Target, a hemerythrin-like domain-containing protein from Clostridia: MRAEFDETLVTGNEMIDGQHKELIDKINKLLDSCEVGNDKLTAIKTLDYLADYTDFHFGEEEKLQESISYPGIEQHKKEHEKLRRVVEELHEMLEEQEGPTEAFVAQVQENVINWLYNHIKGFDRSVAEYKNMRGNSEIL

Starting design, a 79-residue minibinder: SKKERMEKRLKALRTLKKIARKMGKASEYYPKFDKILDATPDDMKKMLEELAKELKGLGPKDPKDIRDIKRSEEVLKKL

Structure prediction before any mutation:
Amino acid sequence: MRAEFDETLVTGNEMIDGQHKELIDKINKLLDSCEVGNDKLTAIKTLDYLADYTDFHFGEEEKLQESISYPGIEQHKKEHEKLRRVVEELHEMLEEQEGPTEAFVAQVQENVINWLYNHIKGFDRSVAEYKNMRGNSEIL
Amino acid sequence: SKKERMEKRLKALRTLKKIARKMGKASEYYPKFDKILDATPDDMKKMLEELAKELKGLGPKDPKDIRDIKRSEEVLKKL
Repeated sequence: MRAEFDETLVTGNEMIDGQHKELIDKINKLLDSCEVGNDKLTAIKTLDYLADYTDFHFGEEEKLQESISYPGIEQHKKEHEKLRRVVEELHEMLEEQEGPTEAFVAQVQENVINWLYNHIKGFDRSVAEYKNMRGNSEIL
Repeated sequence: SKKERMEKRLKALRTLKKIARKMGKASEYYPKFDKILDATPDDMKKMLEELAKELKGLGPKDPKDIRDIKRSEEVLKKL
């Protein structure tokens, strides 16, 4: 199973939507690295690329939320920490299992892909909507 | 082996990234982390040594993080 960016994930914020597309690309590259014939090192590096971009993206979201005084910022940070812990568990699995296993792939599908979909639909769209309402009020 | 040496470099990078994140520097350092991942093994070693020195100079407060930076430098020196 691969992640897809479809209309249900659009927030309307160009920066956020572009970063979500990049996250999806990196998740799919991680799953590609788990295919037969790839080695442990390829999976480790690909997970590191995903982890790097995830931290960058969370930082950009938190900066946006601070800039508009988004009231839900502390809950968003808690959700971000949940994914960081999942990524740490994935690193541990790769070290312990001498590479990606079916269990590793299932963890990515269940706890990274689904987390991302729920996070975008439940939290990131709310931030984009709040920003738009604040911007319209300032115009008026 | 070559694979084991690279795994040690990547582990050192992850340790240093965790410390950078704790200091609020993760977003700022993102382009540097990707450049390190893309580098040749020799360049990666040099860039990691420079990153460790830079983080040490920023003055991390947790004694564990100071020790982890020093430990990472020791591992990198042997590679």

The site was almost entirely helical. It included the target's aliphatic L41 and I44, flanked by K40 and K45, and its aromatic Y49, Y53 and F56, interspersed with acidic D48, D52, D55 and E60. Target residues E81, R84, E88, H91 and E95 formed an adjoining polar surface. The binder engaged the site through helices 1 and 2.

Each design was made from, and compared with, the best one so far, termed the incumbent. All structures and effects on binding were computed, and none was measured experimentally.

## Design 1: K11R and L37G

K11R in helix 1 and L37G in helix 2 together weakened the modelled interaction. R11 gained a salt bridge to target E95, but glycine lost the leucine's packing against target D48 and Y49 and its backbone hydrogen bond to K45. Lost packing and glycine's flexibility may have outweighed the new ion pair, although the edits were not separated.

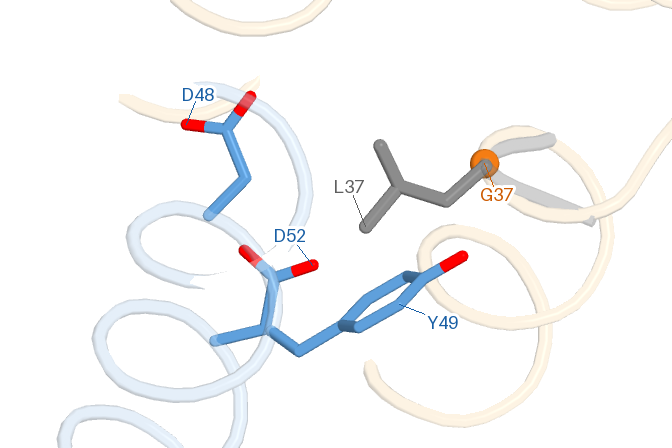
L37G near target D48, Y49 and D52, with the old side chain in gray, the new one in orange and target residues in blue. Only one of the repeated predictions is pictured each time, with dashes for its possible hydrogen bonds; the discussion ignores those that don't recur across predictions.

## Design 2: L10F and D34I

Pairing L10F in helix 1 with D34I in helix 2 had a neutral predicted effect, and neither was retained. F10 kept the contacts with target I44 and K45 and added L41. I34 lay against target Y49, as the aspartate had, without placing a negative charge near target D52. These apparently favorable changes did not explain the lack of gain.

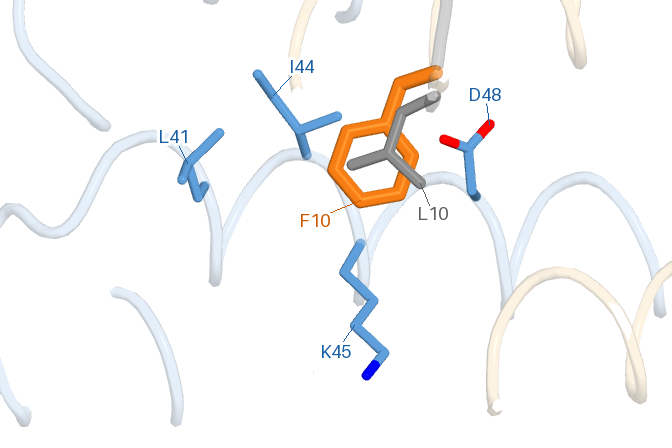
L10F beside target L41, I44, K45 and D48.

## Design 3: K17Y and D38L

With K17Y in helix 1 and D38L in helix 2, the modelled interaction became much weaker. K17 had formed salt bridges with target D48 and D52, and D38 had hydrogen-bonded to target Y49. The variant could not be placed reliably on the target, and the loss could not be assigned to either edit.

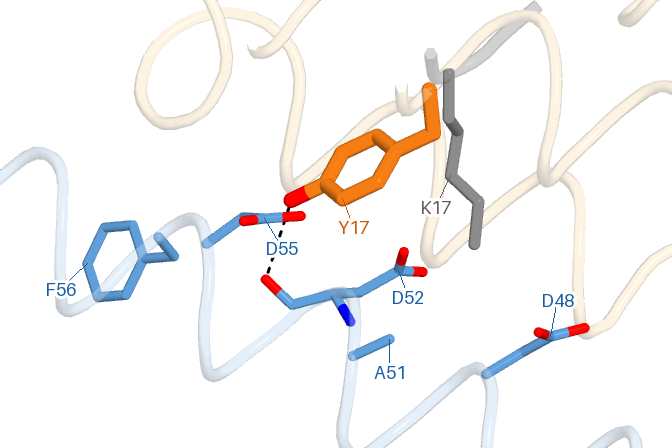
K17Y with target D48, D52, D55 and F56.

## Design 4: K17A

K17A strengthened the modelled interaction, and this design became the incumbent. Alanine gave up the salt bridges to target D48 and D52 and only grazed D52. Elsewhere, binder R21 and S27 gained packing against target D55 and F56, respectively, while binder D34 lost both its packing on target Y49 and its unfavorable proximity to D52. A small, helix-favoring residue may have let the binder settle more comfortably.

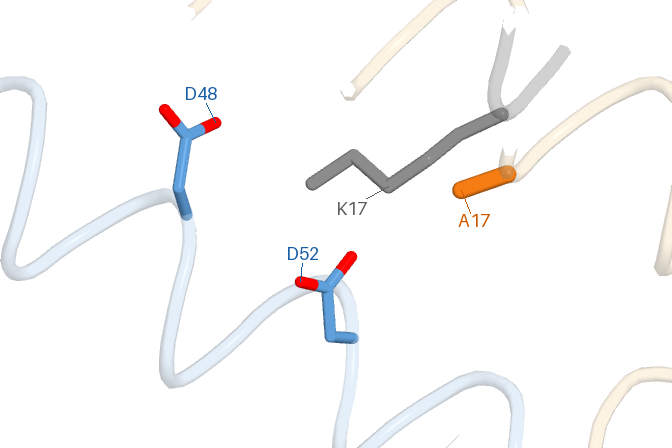
K17A opposite target D48 and D52.

## Design 5: R14P

The predicted effect of R14P in helix 1 was strongly negative. The arginine had rested against target D48 and H91 and formed a salt bridge with D48, whereas the variant yielded no dependable binding geometry. Besides removing that side chain, proline lacks a backbone amide hydrogen and probably disrupted the helix.

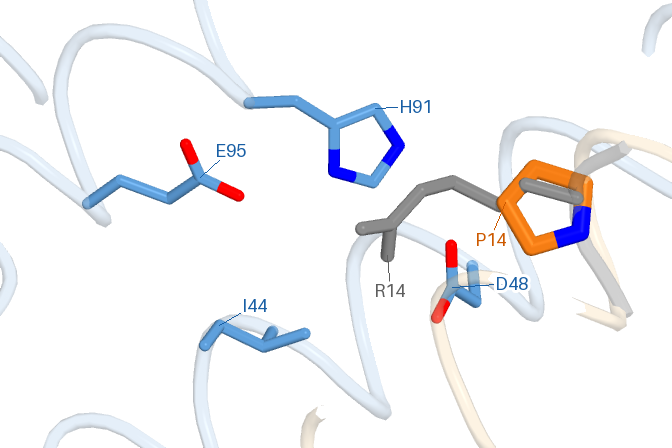
R14P laid onto the incumbent's pose, with target I44, D48, H91 and E95.

## Design 6: S27V

S27V in helix 2 made the modelled interaction weaker. Valine kept the contact with target F56 and added packing against G59 and E60, but could not reproduce the serine's hydrogen bond to E60. Among several shifts elsewhere, binder L37 lost its packing on target D48 and binder D38 its hydrogen bond to target Y49, which may have contributed.

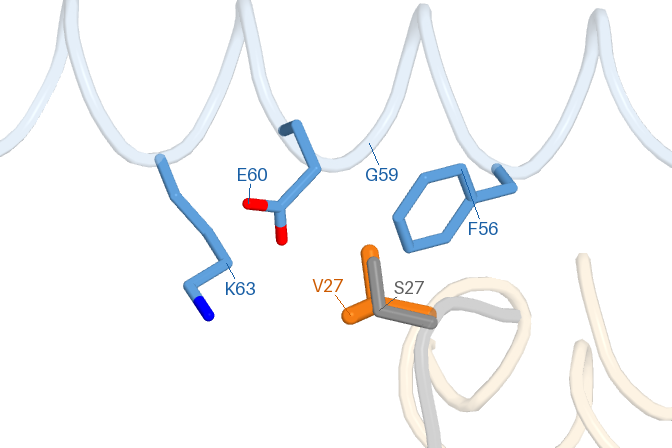
S27V with target F56, G59, E60 and K63.

## Design 7: D34I

On its own, D34I had a positive predicted effect and joined K17A in the incumbent. The aspartate had only brushed target Y49, whereas isoleucine packed against it, plausibly offering the ring a better nonpolar partner. The contrast with design 2 could reflect either the absence of L10F or the presence of K17A.

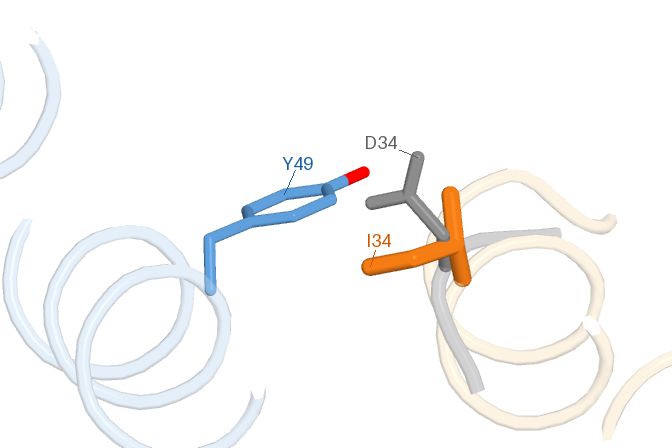
D34I beside target Y49.

## Design 8: Y30L

The modelled interaction weakened with Y30L in helix 2. Leucine reached the same target residues, D52, Y53 and F56, but binder S27 lost a hydrogen bond to the target F56 backbone, and binder I34 no longer packed against target Y49. The broad tyrosine ring may have helped position the helix over this aromatic patch.

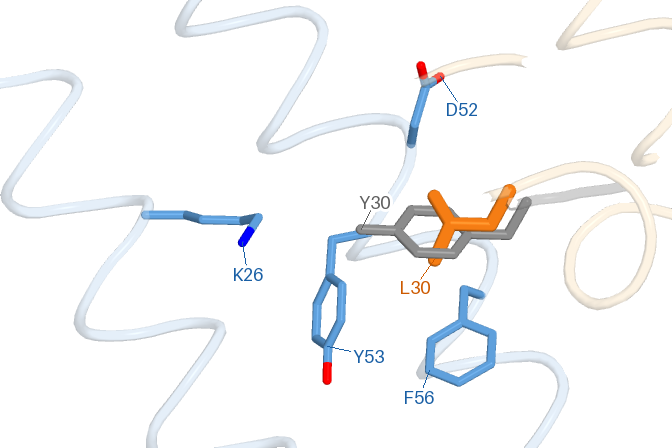
Y30L among target K26, D52, Y53 and F56.

## Design 9: D38F

D38F greatly weakened the modelled interaction. It removed the hydrogen bond to target Y49, and no reliable arrangement of the complex emerged. Together with design 3, this suggested that position 38 tolerated hydrophobic side chains poorly, though the hydrogen bond alone may not account for so large a loss.

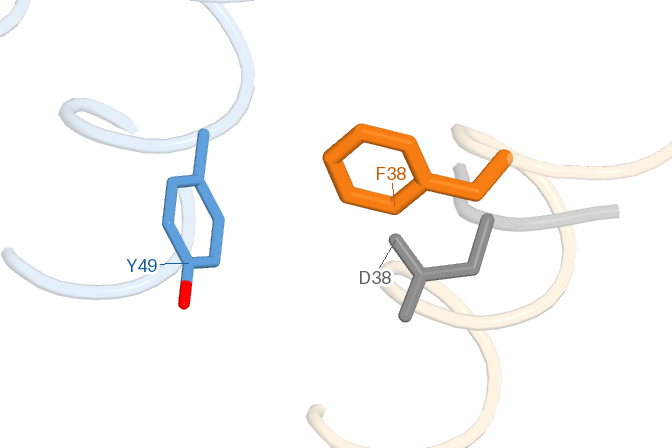
D38F near target Y49.

## Design 10: L37F

L37F had a negative predicted effect. Phenylalanine retained packing against target D48 and Y49 and reached D52, but the backbone hydrogen bond to target K45 disappeared. Binder S27 also lost its contacts with target F56, suggesting that the larger ring displaced helix 2.

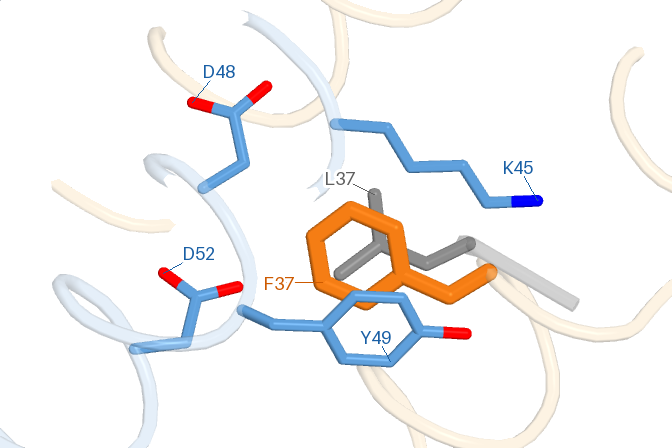
L37F with target K45, D48, Y49 and D52.

## Design 11: A17K and S27E

Combining the reversion A17K with S27E left the modelled interaction essentially unchanged, and the incumbent stood. K17 recovered its salt bridges to target D48 and D52, while binder R21 and A26 lost packing against target D55. E27 exchanged the serine's hydrogen bonds for wider packing and a salt bridge to target K63, but lay near the like-charged E60. Gains and losses may have cancelled.

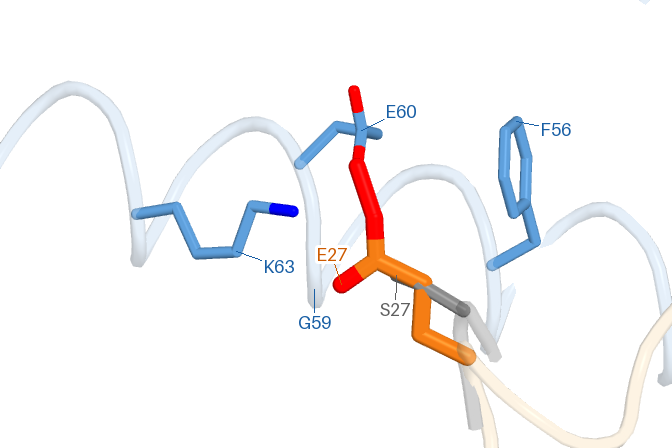
S27E beside target F56, G59, E60 and K63.

## Design 12: E7D

For E7D in helix 1, the predicted effect was negative. Glutamate had formed a salt bridge with target K40 and packed against I44, whereas aspartate made only marginal contact with I44. Because the charge was conserved, shorter reach was the likely cause.

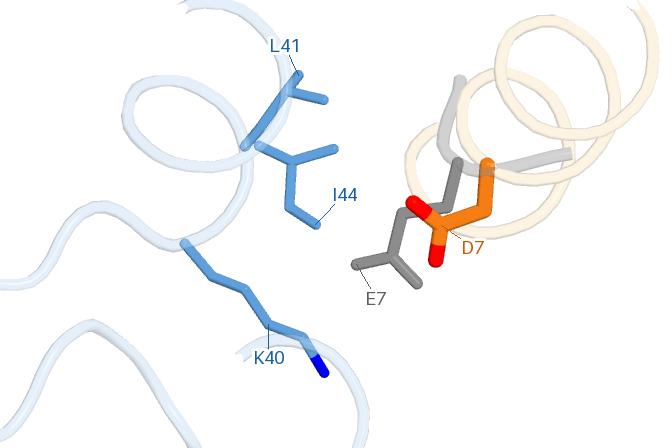
E7D near target K40, L41 and I44.

## Design 13: S27W

S27W produced a much weaker modelled interaction. Tryptophan packed against target F56 and E60 and still hydrogen-bonded to E60, but the bond to the F56 backbone was lost. These modest changes did not explain the size of the effect, although the indole may have been too bulky for the position.

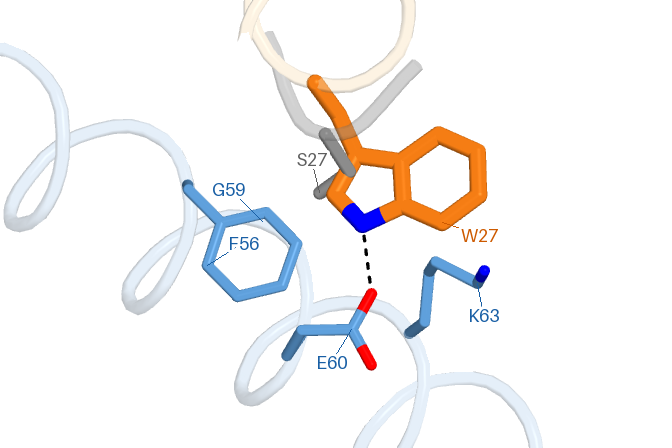
S27W with target F56, G59, E60 and K63.

## Design 14: R21Y and S27M

R21Y in helix 1 and S27M together had no appreciable predicted effect and were not carried forward. Y21 preserved packing against target D55 and R84, losing the salt bridges to D55 and E81 but also the like-charge pairing with R84. M27 lay across target F56, G59 and E60 without the serine's hydrogen bonds. These exchanges may have balanced.

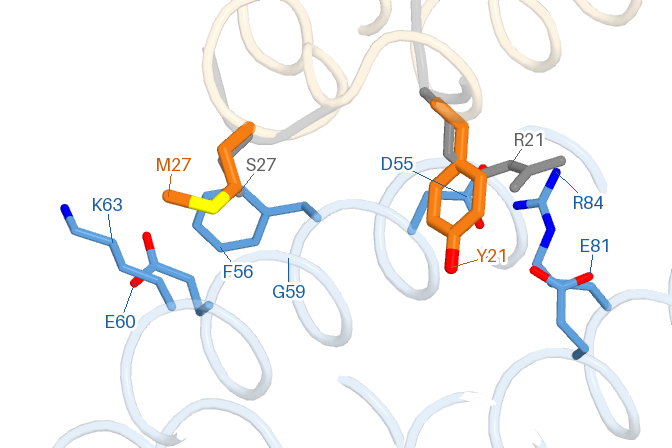
R21Y and S27M with target D55, F56, G59, E60, E81 and R84.

## Design 15: F33M

After F33M in helix 2, the modelled interaction was about as strong as before, and F33 was kept. Both side chains packed against target D52, suggesting that this contact did not require an aromatic ring.

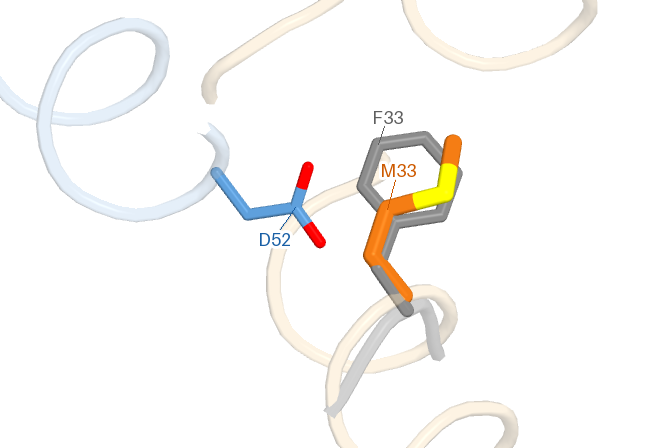
F33M opposite target D52.

## Design 16: E7I and S27V

E7I with S27V gave a stronger modelled interaction, and both entered the incumbent. I7 replaced the salt bridge to target K40 with packing and maintained contact with I44. V27 traded the serine's hydrogen bonds for packing across target F56, G59 and E60. Binder R14 also gained a hydrogen bond to target H91 while losing packing against D48. The result of design 6 hinted that E7I contributed, but E7I was never examined alone and the background now included D34I, so the gain belonged to the pair.

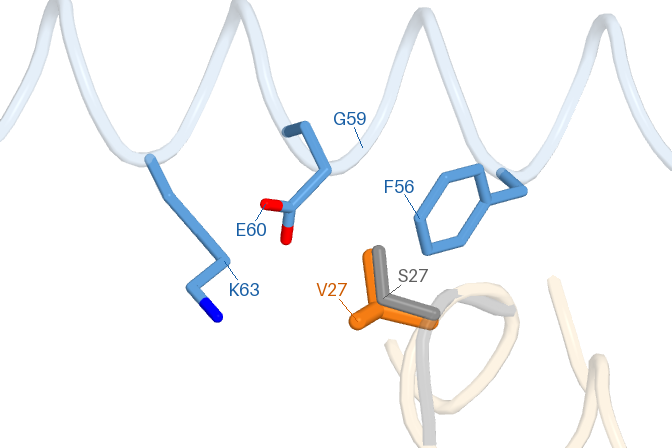
S27V near target F56, G59, E60 and K63.

## Design 17: Y30R

The predicted effect of Y30R was negative. Arginine formed a salt bridge with target D52 and still touched F56, but lost the packing against D52 and Y53. Binder R21 and A26 also lost their contacts with target D55. As in design 8, an aromatic ring appeared to suit this patch better.

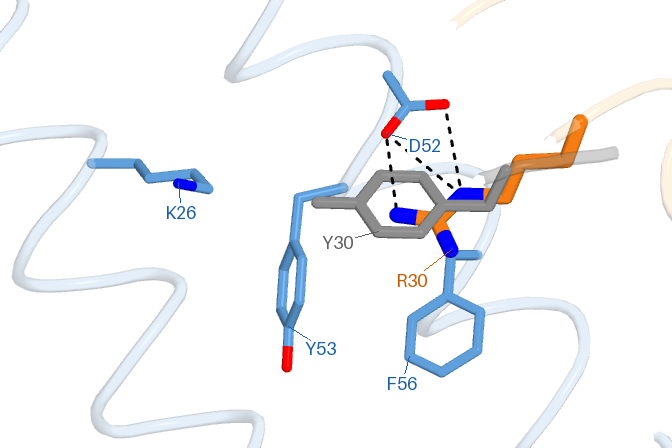
Y30R with target K26, D52, Y53 and F56.

## Design 18: K11A

K11A made little difference to the modelled interaction and was not adopted. The lysine had scarcely reached target E95, and alanine made no persistent contact, consistent with a peripheral position. Nearby, binder R14 exchanged its hydrogen bond to target H91 for packing against D48.

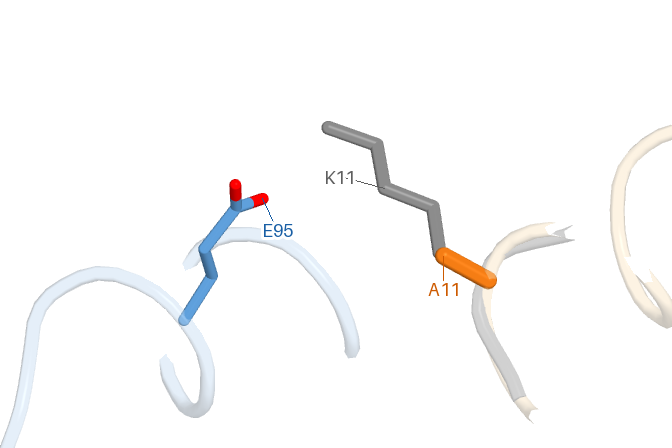
K11A near target E95.

## Final design and preferences of the site

Design 16, carrying E7I, K17A, S27V and D34I, was the best overall. Its interface was predicted with confidence, and its modelled interaction was much stronger than that of the starting design.

Final sequence: SKKERMIKRLKALRTLAKIARKMGKAVEYYPKFIKILDATPDDMKKMLEELAKELKGLGPKDPKDIRDIKRSEEVLKKL

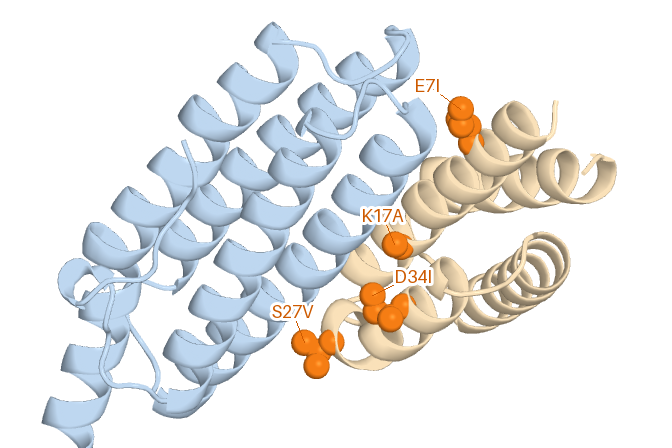
The final complex, with the target in pale blue, the binder in pale orange and side chains that differ from the start as orange spheres.

On binder helix 1, the predictions favored nonpolar M6, I7 and L10 over the target surface formed by K40, L41, I44 and K45. Binder R14 paired with target D48 and H91, K18 with target E88, and R21 with target D55 and E81, although tyrosine was tolerated at position 21 alongside S27M. At position 17, alanine was preferred to lysine in the single-edit comparison, despite the nearby acids.

On binder helix 2, the predictions favored aromatic Y30 against target D52, Y53 and F56, with aliphatic I34 and L37 and hydrogen-bonding D38 around target Y49. Position 33 accepted phenylalanine or methionine. Valine at position 27 was favored only in the design that also carried I7 and I34.

The predictions argued against proline at binder position 14, aspartate at 7, tryptophan at 27, leucine or arginine at 30, and phenylalanine at 37 or 38. Glycine at 37, tyrosine at 17 and leucine at 38 appeared only in unfavorable pairs. Overall, they favored well-fitted packing over additional salt bridges, even on this highly charged surface.